# Reading an antibody interface on GldC

A lone tryptophan lies in a strand of the site considered here, which also spans loops and a helical face mixing charged and hydrophobic side chains. The target is the gliding motility protein GldC from Thermoflavifilum, and the binder is an antibody Fv. Every structure and effect on binding here is computed by prediction, not measured.

Target sequence: MQQSRIEIQVSLDAARIPEAISWRASDTAAAEPRAAKAMLLSLWDMQTRTSLQMDLWTKEMRMDEMADFMYQTMMGMADSFERATHQGQLAQRLKDFAHEFIAEFVRIQQQLQSADASTR

Starting antibody: VH: QVQLVQSGAEVKETGESLNISCKVSGNSSDDYYISWVRQMPGNGLEWMGRINLFVGWINYRPSFQGHVTISADKSTSTAYLQWRSLKASDTAMYYCARTDIWYRIWEDDDYPPLIWGQGTMVTVSS VL: EIVMTQSPLTLPVTPGAPASISCRSSQSPPPEDAANYLDWYLQKPGQSPQLLIYLVSNRDSGVPDRFSGSGSGTDFTLKISRVEAEDVGVYYCMQRYEDYDFGQGTRLEIK

Predicted starting complex, target first:
Amino acid sequence: MQQSRIEIQVSLDAARIPEAISWRASDTAAAEPRAAKAMLLSLWDMQTRTSLQMDLWTKEMRMDEMADFMYQTMMGMADSFERATHQGQLAQRLKDFAHEFIAEFVRIQQQLQSADASTR
Amino acid sequence: QVQLVQSGAEVKETGESLNISCKVSGNSSDDYYISWVRQMPGNGLEWMGRINLFVGWINYRPSFQGHVTISADKSTSTAYLQWRSLKASDTAMYYCARTDIWYRIWEDDDYPPLIWGQGTMVTVSS
Amino acid sequence: EIVMTQSPLTLPVTPGAPASISCRSSQSPPPEDAANYLDWYLQKPGQSPQLLIYLVSNRDSGVPDRFSGSGSGTDFTLKISRVEAEDVGVYYCMQRYEDYDFGQGTRLEIK
């Protein structure tokens, strides 16, 4: 039996707000820890059949980065679902939603930028 | 598998407009960046900027912003580099390069490499 | 903008001899992000750049063992233990953060 290790360290400021997220995994290309601005971790609990979630982001995480992160996460979940279940049509529907989500976010941001320009 | 095919060589005069393309084929992913890289004759590689092909977010190196336009057509998986008015100093080889936006630790490469197009030579005479 | 400085710019080498190329970054990453996103590329005459080394020290698939990368912080090195004729070309280091910053290139030549 071989084992692999994932280590995640979260640094908190005095108000207990995440200031830094550092991670590493054994058997990967990077020799040193890498920084992240956000994480979404979900564990399927073996006994309760429920999803245990640990979601964090640092103060440096921007709103557009969060939207992009959520978009990319949905795309990855769709791919994982297809690989695990071979349900390509359902996986594609999730991808279609992810595309709609990010397109709507971009549209909203453009409208806000136009409104801000009117106050110059 | 994933291939980037660039449009053919261009011979132009100063002041002309130009649009060169980079088509992605063999793609199994819906989301990636395309970067443009300039190589002037006898010189090294210079990253110009990139676009997220689906979302359309663009990042320019500041020295190139305003001088070129990066764009994409997601329906054809094609990225573009455009000039409104060419200068002799735009004479160069132009590469496109793809970067995947996400990858799977332990199943994919931890850090997928850039995938390069074949290059498009642009010659601008005065 | 991060400036990547390579040395030497031209490197004539006798076949079978070792070669070493230096790359220095104008900035180092923050302490919490200790990983260095530093890659090495080879551009052979008339070809697109091809990856040799990624994340400082990892050889790309199919790259011979005679290529090795090392370094940290702002100082990085590519070594070729025994130069072969097929190694001729221009070598670039590149920091691959949000912007991609290439070194000036090192032209390796057979003496």

H: and L: mark the heavy and light chains, each numbered sequentially rather than by an antibody scheme; unprefixed residues belong to the target. Each design is compared with the reference, the best design so far, and its mutations carry forward only if it takes that place.

## H:glutamate 107 to arginine, L:asparagine 58 to histidine

H:Glu107 forms a salt bridge with Arg83, and L:Asn58 hydrogen-bonds to the Ala29 backbone. For predicted binding, the pair is very harmful. No reliable pose emerges. Placing arginine against Arg83 plausibly causes repulsion, though the histidine may contribute.

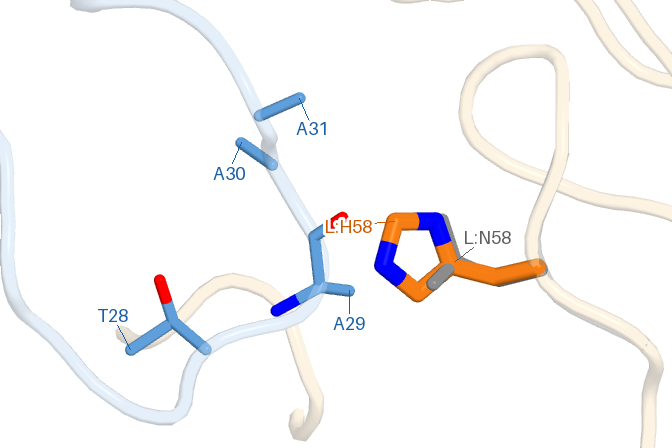
L:asparagine 58 to histidine, overlaid on the reference pose near Thr28 to Ala31, with the old side chain gray, the new orange and the target blue. Each close-up shows one of several predicted models, with close polar atoms joined by dashes; the text follows the consensus of the predictions, so the two can differ.

## H:aspartate 110 to tyrosine, L:tyrosine 54 to phenylalanine

H:Asp110 touches Thr28 and hydrogen-bonds to the Ala29 backbone, while L:Tyr54 rests on Ala29. The pair is worth a look, because it impairs modelled binding. H:Tyr110 touches Ala29 without the hydrogen bond, and L:Phe54 has no stable contact. This loop may need polar partners.

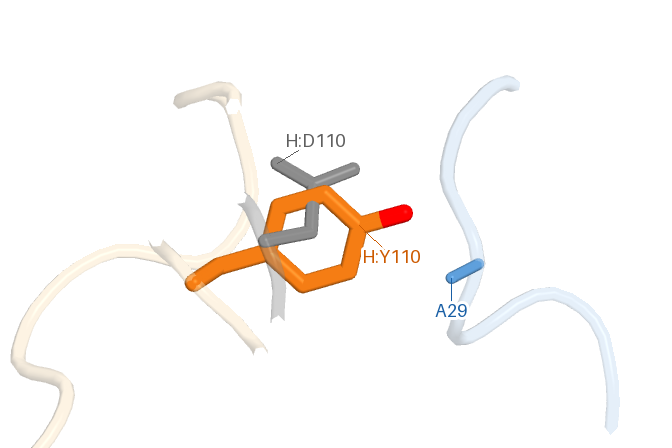
H:aspartate 110 to tyrosine beside Ala29, with the old binder overlaid on the new pose.

## L:alanine 34 to valine

L:Ala34, in CDR-L1, makes a backbone hydrogen bond with Pro33. Valine probably improves binding, according to the prediction, and this design becomes the reference. L:Val34 lies against Ala35 instead, suggesting that a little more hydrophobic bulk suits this edge.

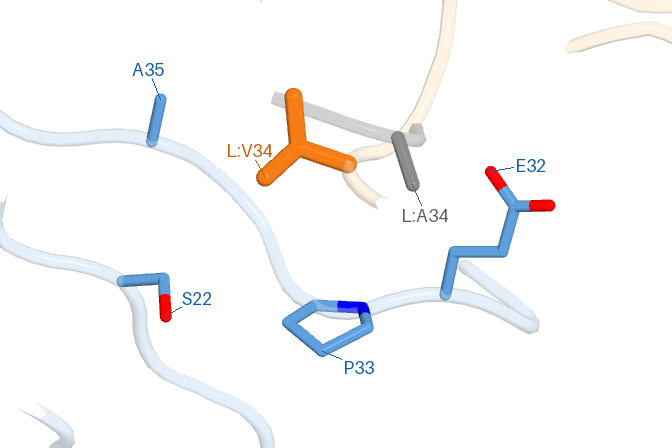
L:alanine 34 to valine near Glu32, Pro33 and Ala35.

## H:arginine 104 to glutamine, L:glutamate 98 to alanine

H:Arg104 pairs with Asp79 and hydrogen-bonds to Ser80 and the Gly76 backbone, close to the like-charged Arg83. L:Glu98 grazes Arg62. For computed binding, these mutations are very harmful. Glutamine keeps the hydrogen bonds but not the salt bridge, L:Ala98 makes no lasting contact, and H:Trp106 loses its bond to Ser26. Either lost charge could matter.

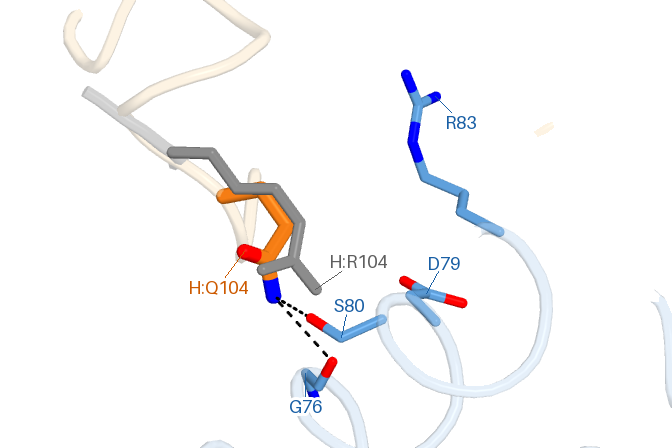
H:arginine 104 to glutamine among Gly76, Asp79, Ser80 and Arg83.

## L:alanine 35 to glycine, L:tyrosine 37 to tryptophan

L:Ala35 touches Glu32 and bonds to the Pro33 backbone; L:Tyr37 lies against Arg34 and hydrogen-bonds to it. The combination merits attention, because it sharply impairs predicted binding. Glycine keeps only the backbone bond, and tryptophan only the packing. A looser loop or the missing hydroxyl may be responsible.

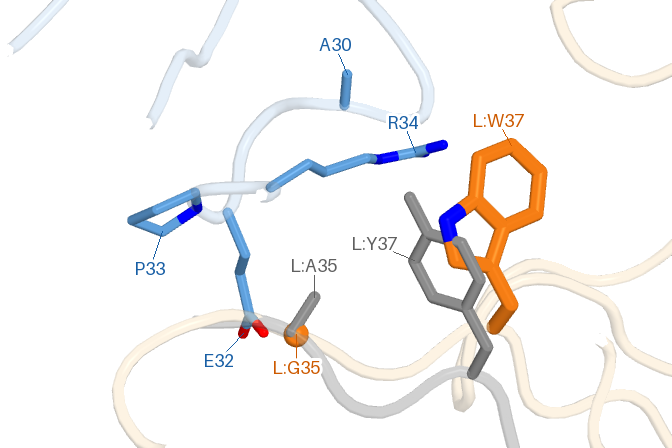
L:alanine 35 to glycine and L:tyrosine 37 to tryptophan beside Glu32, Pro33 and Arg34.

## H:phenylalanine 54 to proline, L:leucine 55 to methionine

H:Phe54 has no stable contact in this reference, and L:Leu55 covers Ala29 and Ala30. Together the mutations are expected to impair binding. Proline only brushes Tyr71 and His99, while methionine shifts to Ala30 and Arg34. Proline may distort CDR-H2, but the effects cannot be separated.

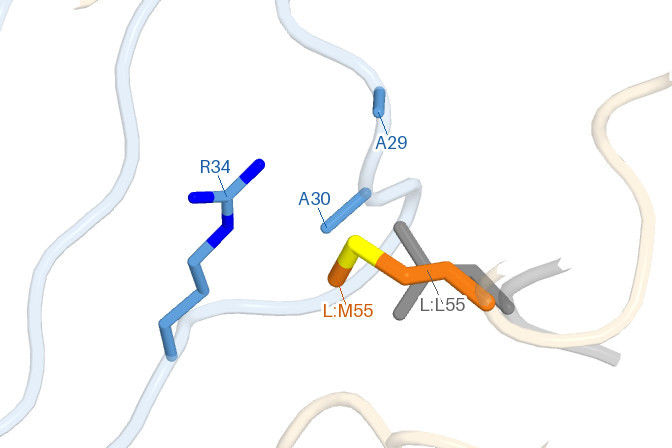
L:leucine 55 to methionine near Ala29, Ala30 and Arg34.

## H:isoleucine 105 to leucine, L:tyrosine 37 to leucine

H:Ile105 sits against Trp23, the site's tryptophan, and L:Tyr37 holds Arg34. For modelled binding, the paired leucines are very harmful. The complex has no dependable pose. Both the altered branching against Trp23 and the lost ring beside Arg34 are possible causes.

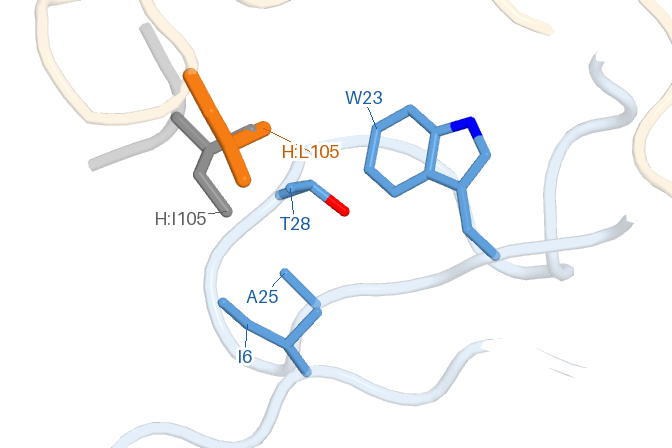
H:isoleucine 105 to leucine, overlaid near Ile6, Trp23, Ala25 and Thr28.

## L:tyrosine 37 to phenylalanine

This mutation removes only the hydroxyl through which L:Tyr37 bonds to Arg34. It is worth a look, because it greatly impairs predicted binding. Phenylalanine scarcely reaches Arg34, and H:Asp110 loses its salt bridge to that residue. The hydroxyl seems to help position Arg34, which could also contribute to the tryptophan and leucine results.

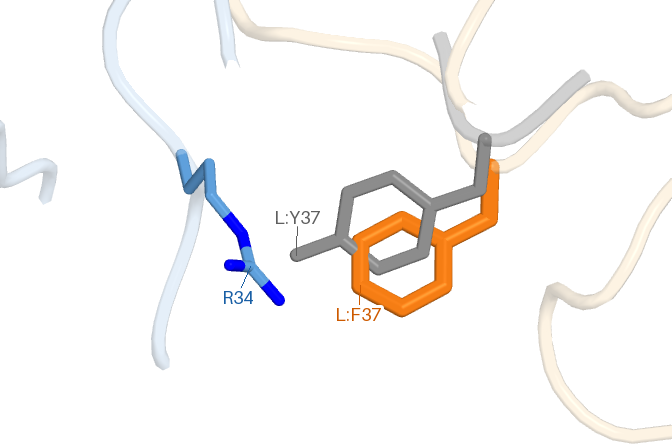
L:tyrosine 37 to phenylalanine beside Arg34.

## H:isoleucine 101 to leucine, H:tryptophan 102 to tyrosine

In CDR-H3, H:Ile101 touches Gln72, and H:Trp102 covers Gly76 and Asp79. The prediction is that the pair probably improves binding, and it becomes the reference. Leucine additionally reaches Tyr71. Tyrosine lies on Met75 and Gly76 and hydrogen-bonds to Asp79 and the Met75 backbone. A closer fit to the helix may explain the gain, which comes even though H:Arg104 loses its Asp79 salt bridge.

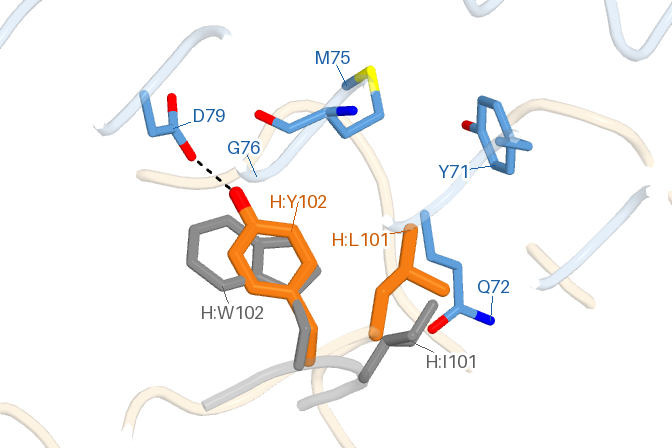
H:isoleucine 101 to leucine and H:tryptophan 102 to tyrosine along Tyr71, Gln72, Met75, Gly76 and Asp79.

## H:tyrosine 102 to threonine

H:Tyr102 makes the contacts with Met75, Gly76 and Asp79 just described. For computed binding, threonine is essentially inconsequential, and the reference stays. It merely skims Gln72 and Gly76, while H:Arg104 settles against Gly76. The tyrosine's hydrogen bonds thus appear dispensable.

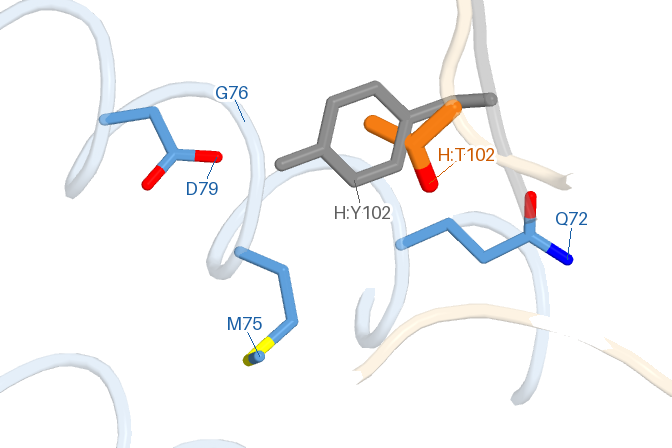
H:tyrosine 102 to threonine near Gln72, Met75, Gly76 and Asp79.

## H:tryptophan 106 to threonine, L:alanine 35 to tryptophan

H:Trp106 spans Ser4, Ile6 and Ala25 and bonds to the Ser26 backbone; L:Ala35 meets Glu32 and Pro33. The pair deserves a look, because it impairs modelled binding. Threonine makes no stable contact, whereas L:Trp35 keeps alanine's partners. Uncovering the strand surface is the likelier cause, though it is not isolated.

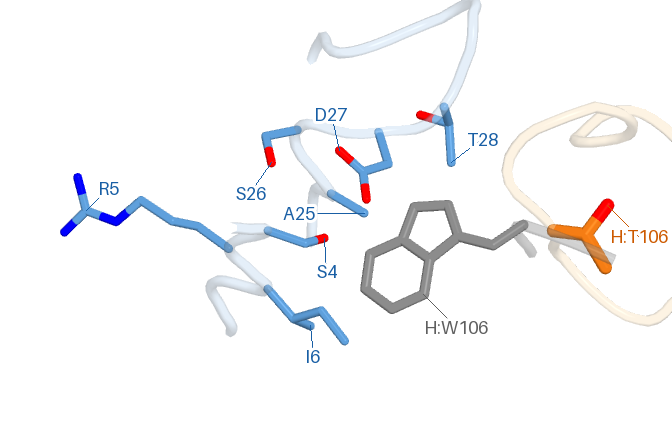
H:tryptophan 106 to threonine near Ser4, Ile6, Ala25 and Ser26.

## H:phenylalanine 54 to isoleucine, L:aspartate 33 to glutamate

H:Phe54 now rests on His99, and L:Asp33 grazes Glu32 and Pro33. These mutations are predicted to impair binding. Both new residues keep the same partners, so local contacts explain little. Elsewhere, H:Asp30 loses a salt bridge with Lys95, and H:Leu101 leaves Tyr71 and Gln72.

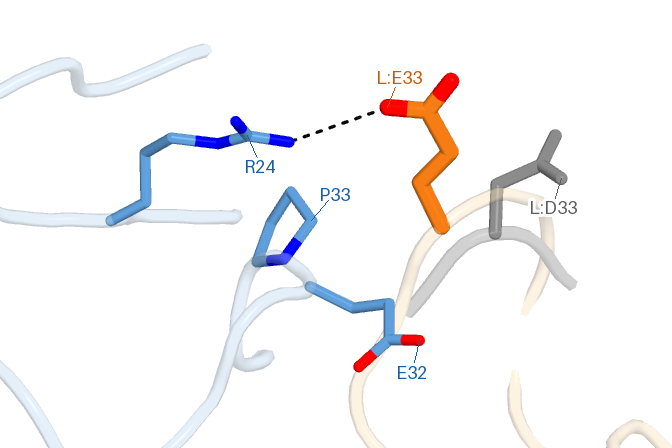
L:aspartate 33 to glutamate near Arg24, Glu32 and Pro33.

## H:valine 55 to aspartate

H:Val55 nestles against Tyr71 and Ile102. For predicted binding, aspartate is very harmful. No credible pose remains, probably because burying a carboxylate in this hydrophobic patch, near the acidic Asp68, is costly.

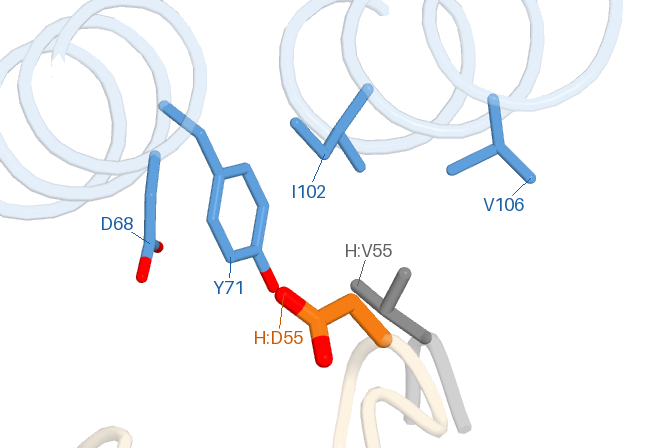
H:valine 55 to aspartate, overlaid on the reference pose near Asp68, Tyr71, Ile102 and Val106.

## H:tyrosine 33 to valine, H:proline 112 to asparagine

H:Tyr33 hydrogen-bonds to Asp68 and Gln72, while H:Pro112 has no stable target contact. The pair is worth a look, because it improves computed binding, and it becomes the reference. Neither new residue holds the target, so contacts do not explain the gain. Removing proline might let CDR-H3 relax.

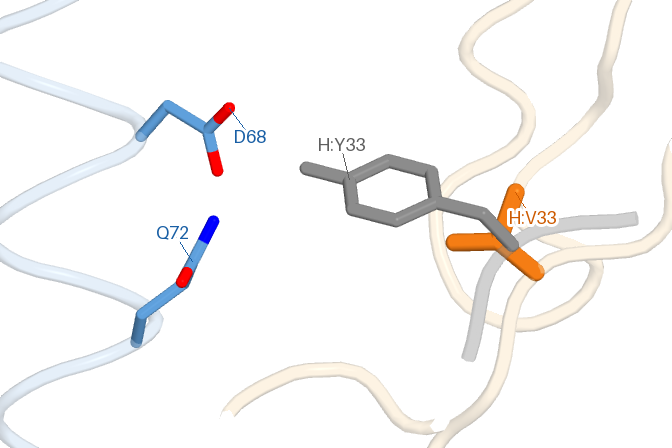
H:tyrosine 33 to valine beside Asp68 and Gln72.

## L:tyrosine 37 to phenylalanine, L:leucine 55 to tryptophan

Here L:Tyr37 touches Arg34 without a hydrogen bond, and L:Leu55 touches Ala29. The pair is expected to impair binding severely. Phenylalanine still meets Arg34, and tryptophan spreads over Ala29, Ala30 and Arg34, but H:Asp30 loses Lys95. The result echoes the earlier phenylalanine, although a lost bond to Arg34 cannot explain it here, and tryptophan may add crowding.

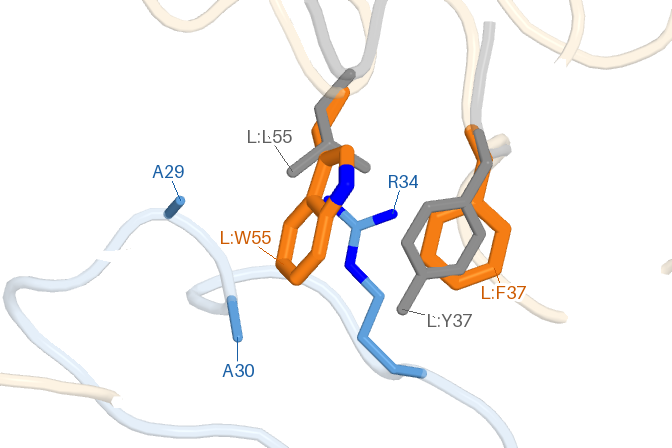
L:tyrosine 37 to phenylalanine and L:leucine 55 to tryptophan near Ala29, Ala30 and Arg34.

## H:valine 33 to tyrosine, H:phenylalanine 54 to tyrosine

H:Val33 makes no lasting contact, and H:Phe54 brushes Tyr71 and His99. For predicted binding, the pair is beneficial and becomes the reference. The restored H:Tyr33 hydrogen-bonds to Gln72, H:Tyr54 rests on His99, and L:Glu98 gains a salt bridge with Lys37. Either tyrosine could help. The reversal hints that the earlier gain came from H:Asn112.

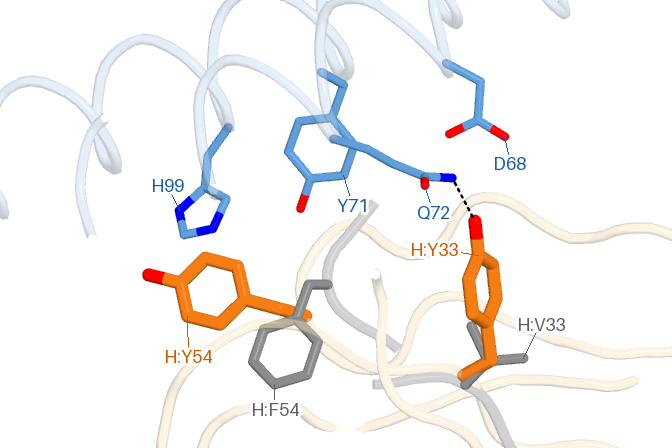
H:valine 33 to tyrosine and H:phenylalanine 54 to tyrosine near Asp68, Tyr71, Gln72 and His99.

## What the target wants

That last design is the best overall, with a confidently modelled interface and predicted binding far better than the start. It carries H:Tyr54, H:Leu101, H:Tyr102, H:Asn112 and L:Val34.

Final antibody: VH: QVQLVQSGAEVKETGESLNISCKVSGNSSDDYYISWVRQMPGNGLEWMGRINLYVGWINYRPSFQGHVTISADKSTSTAYLQWRSLKASDTAMYYCARTDLYYRIWEDDDYNPLIWGQGTMVTVSS VL: EIVMTQSPLTLPVTPGAPASISCRSSQSPPPEDVANYLDWYLQKPGQSPQLLIYLVSNRDSGVPDRFSGSGSGTDFTLKISRVEAEDVGVYYCMQRYEDYDFGQGTRLEIK

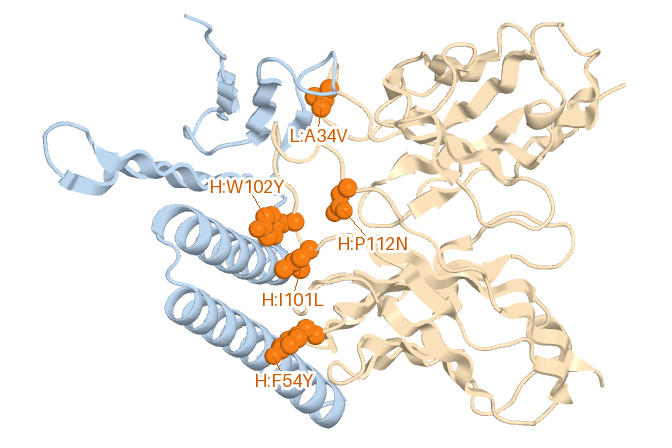
The final complex, target pale blue and binder pale orange, with side chains that differ from the start as orange spheres.

On the helical face, the predictions favor hydrophobic cover: H:Val55 on Tyr71 and Ile102, and H:Leu101 along Tyr71 to Met75, with an aromatic at H:54 against His99. The untested H:Trp57 covers Ile102, Phe105 and Val106. On the strands, they favor keeping H:Ile105 on Trp23 and the large H:Trp106 over Ile6 and Ala25. Around Arg34, they favor tyrosine at L:37 and valine at L:34.

Polar partners complete the interface: H:Arg104 at Gly76 and Ser80, H:Glu107 at Arg83, and H:Asp110 and L:Asn58 at the Ala29 backbone. Evidence for these, and for the strand contacts, comes only from paired mutations. H:102 tolerates either tyrosine or threonine.

The predictions argue most directly against an acidic residue at H:55 and against removing the L:Tyr37 hydroxyl. More tentatively, they disfavor a positive charge facing Arg83 and a small side chain in place of H:Trp106.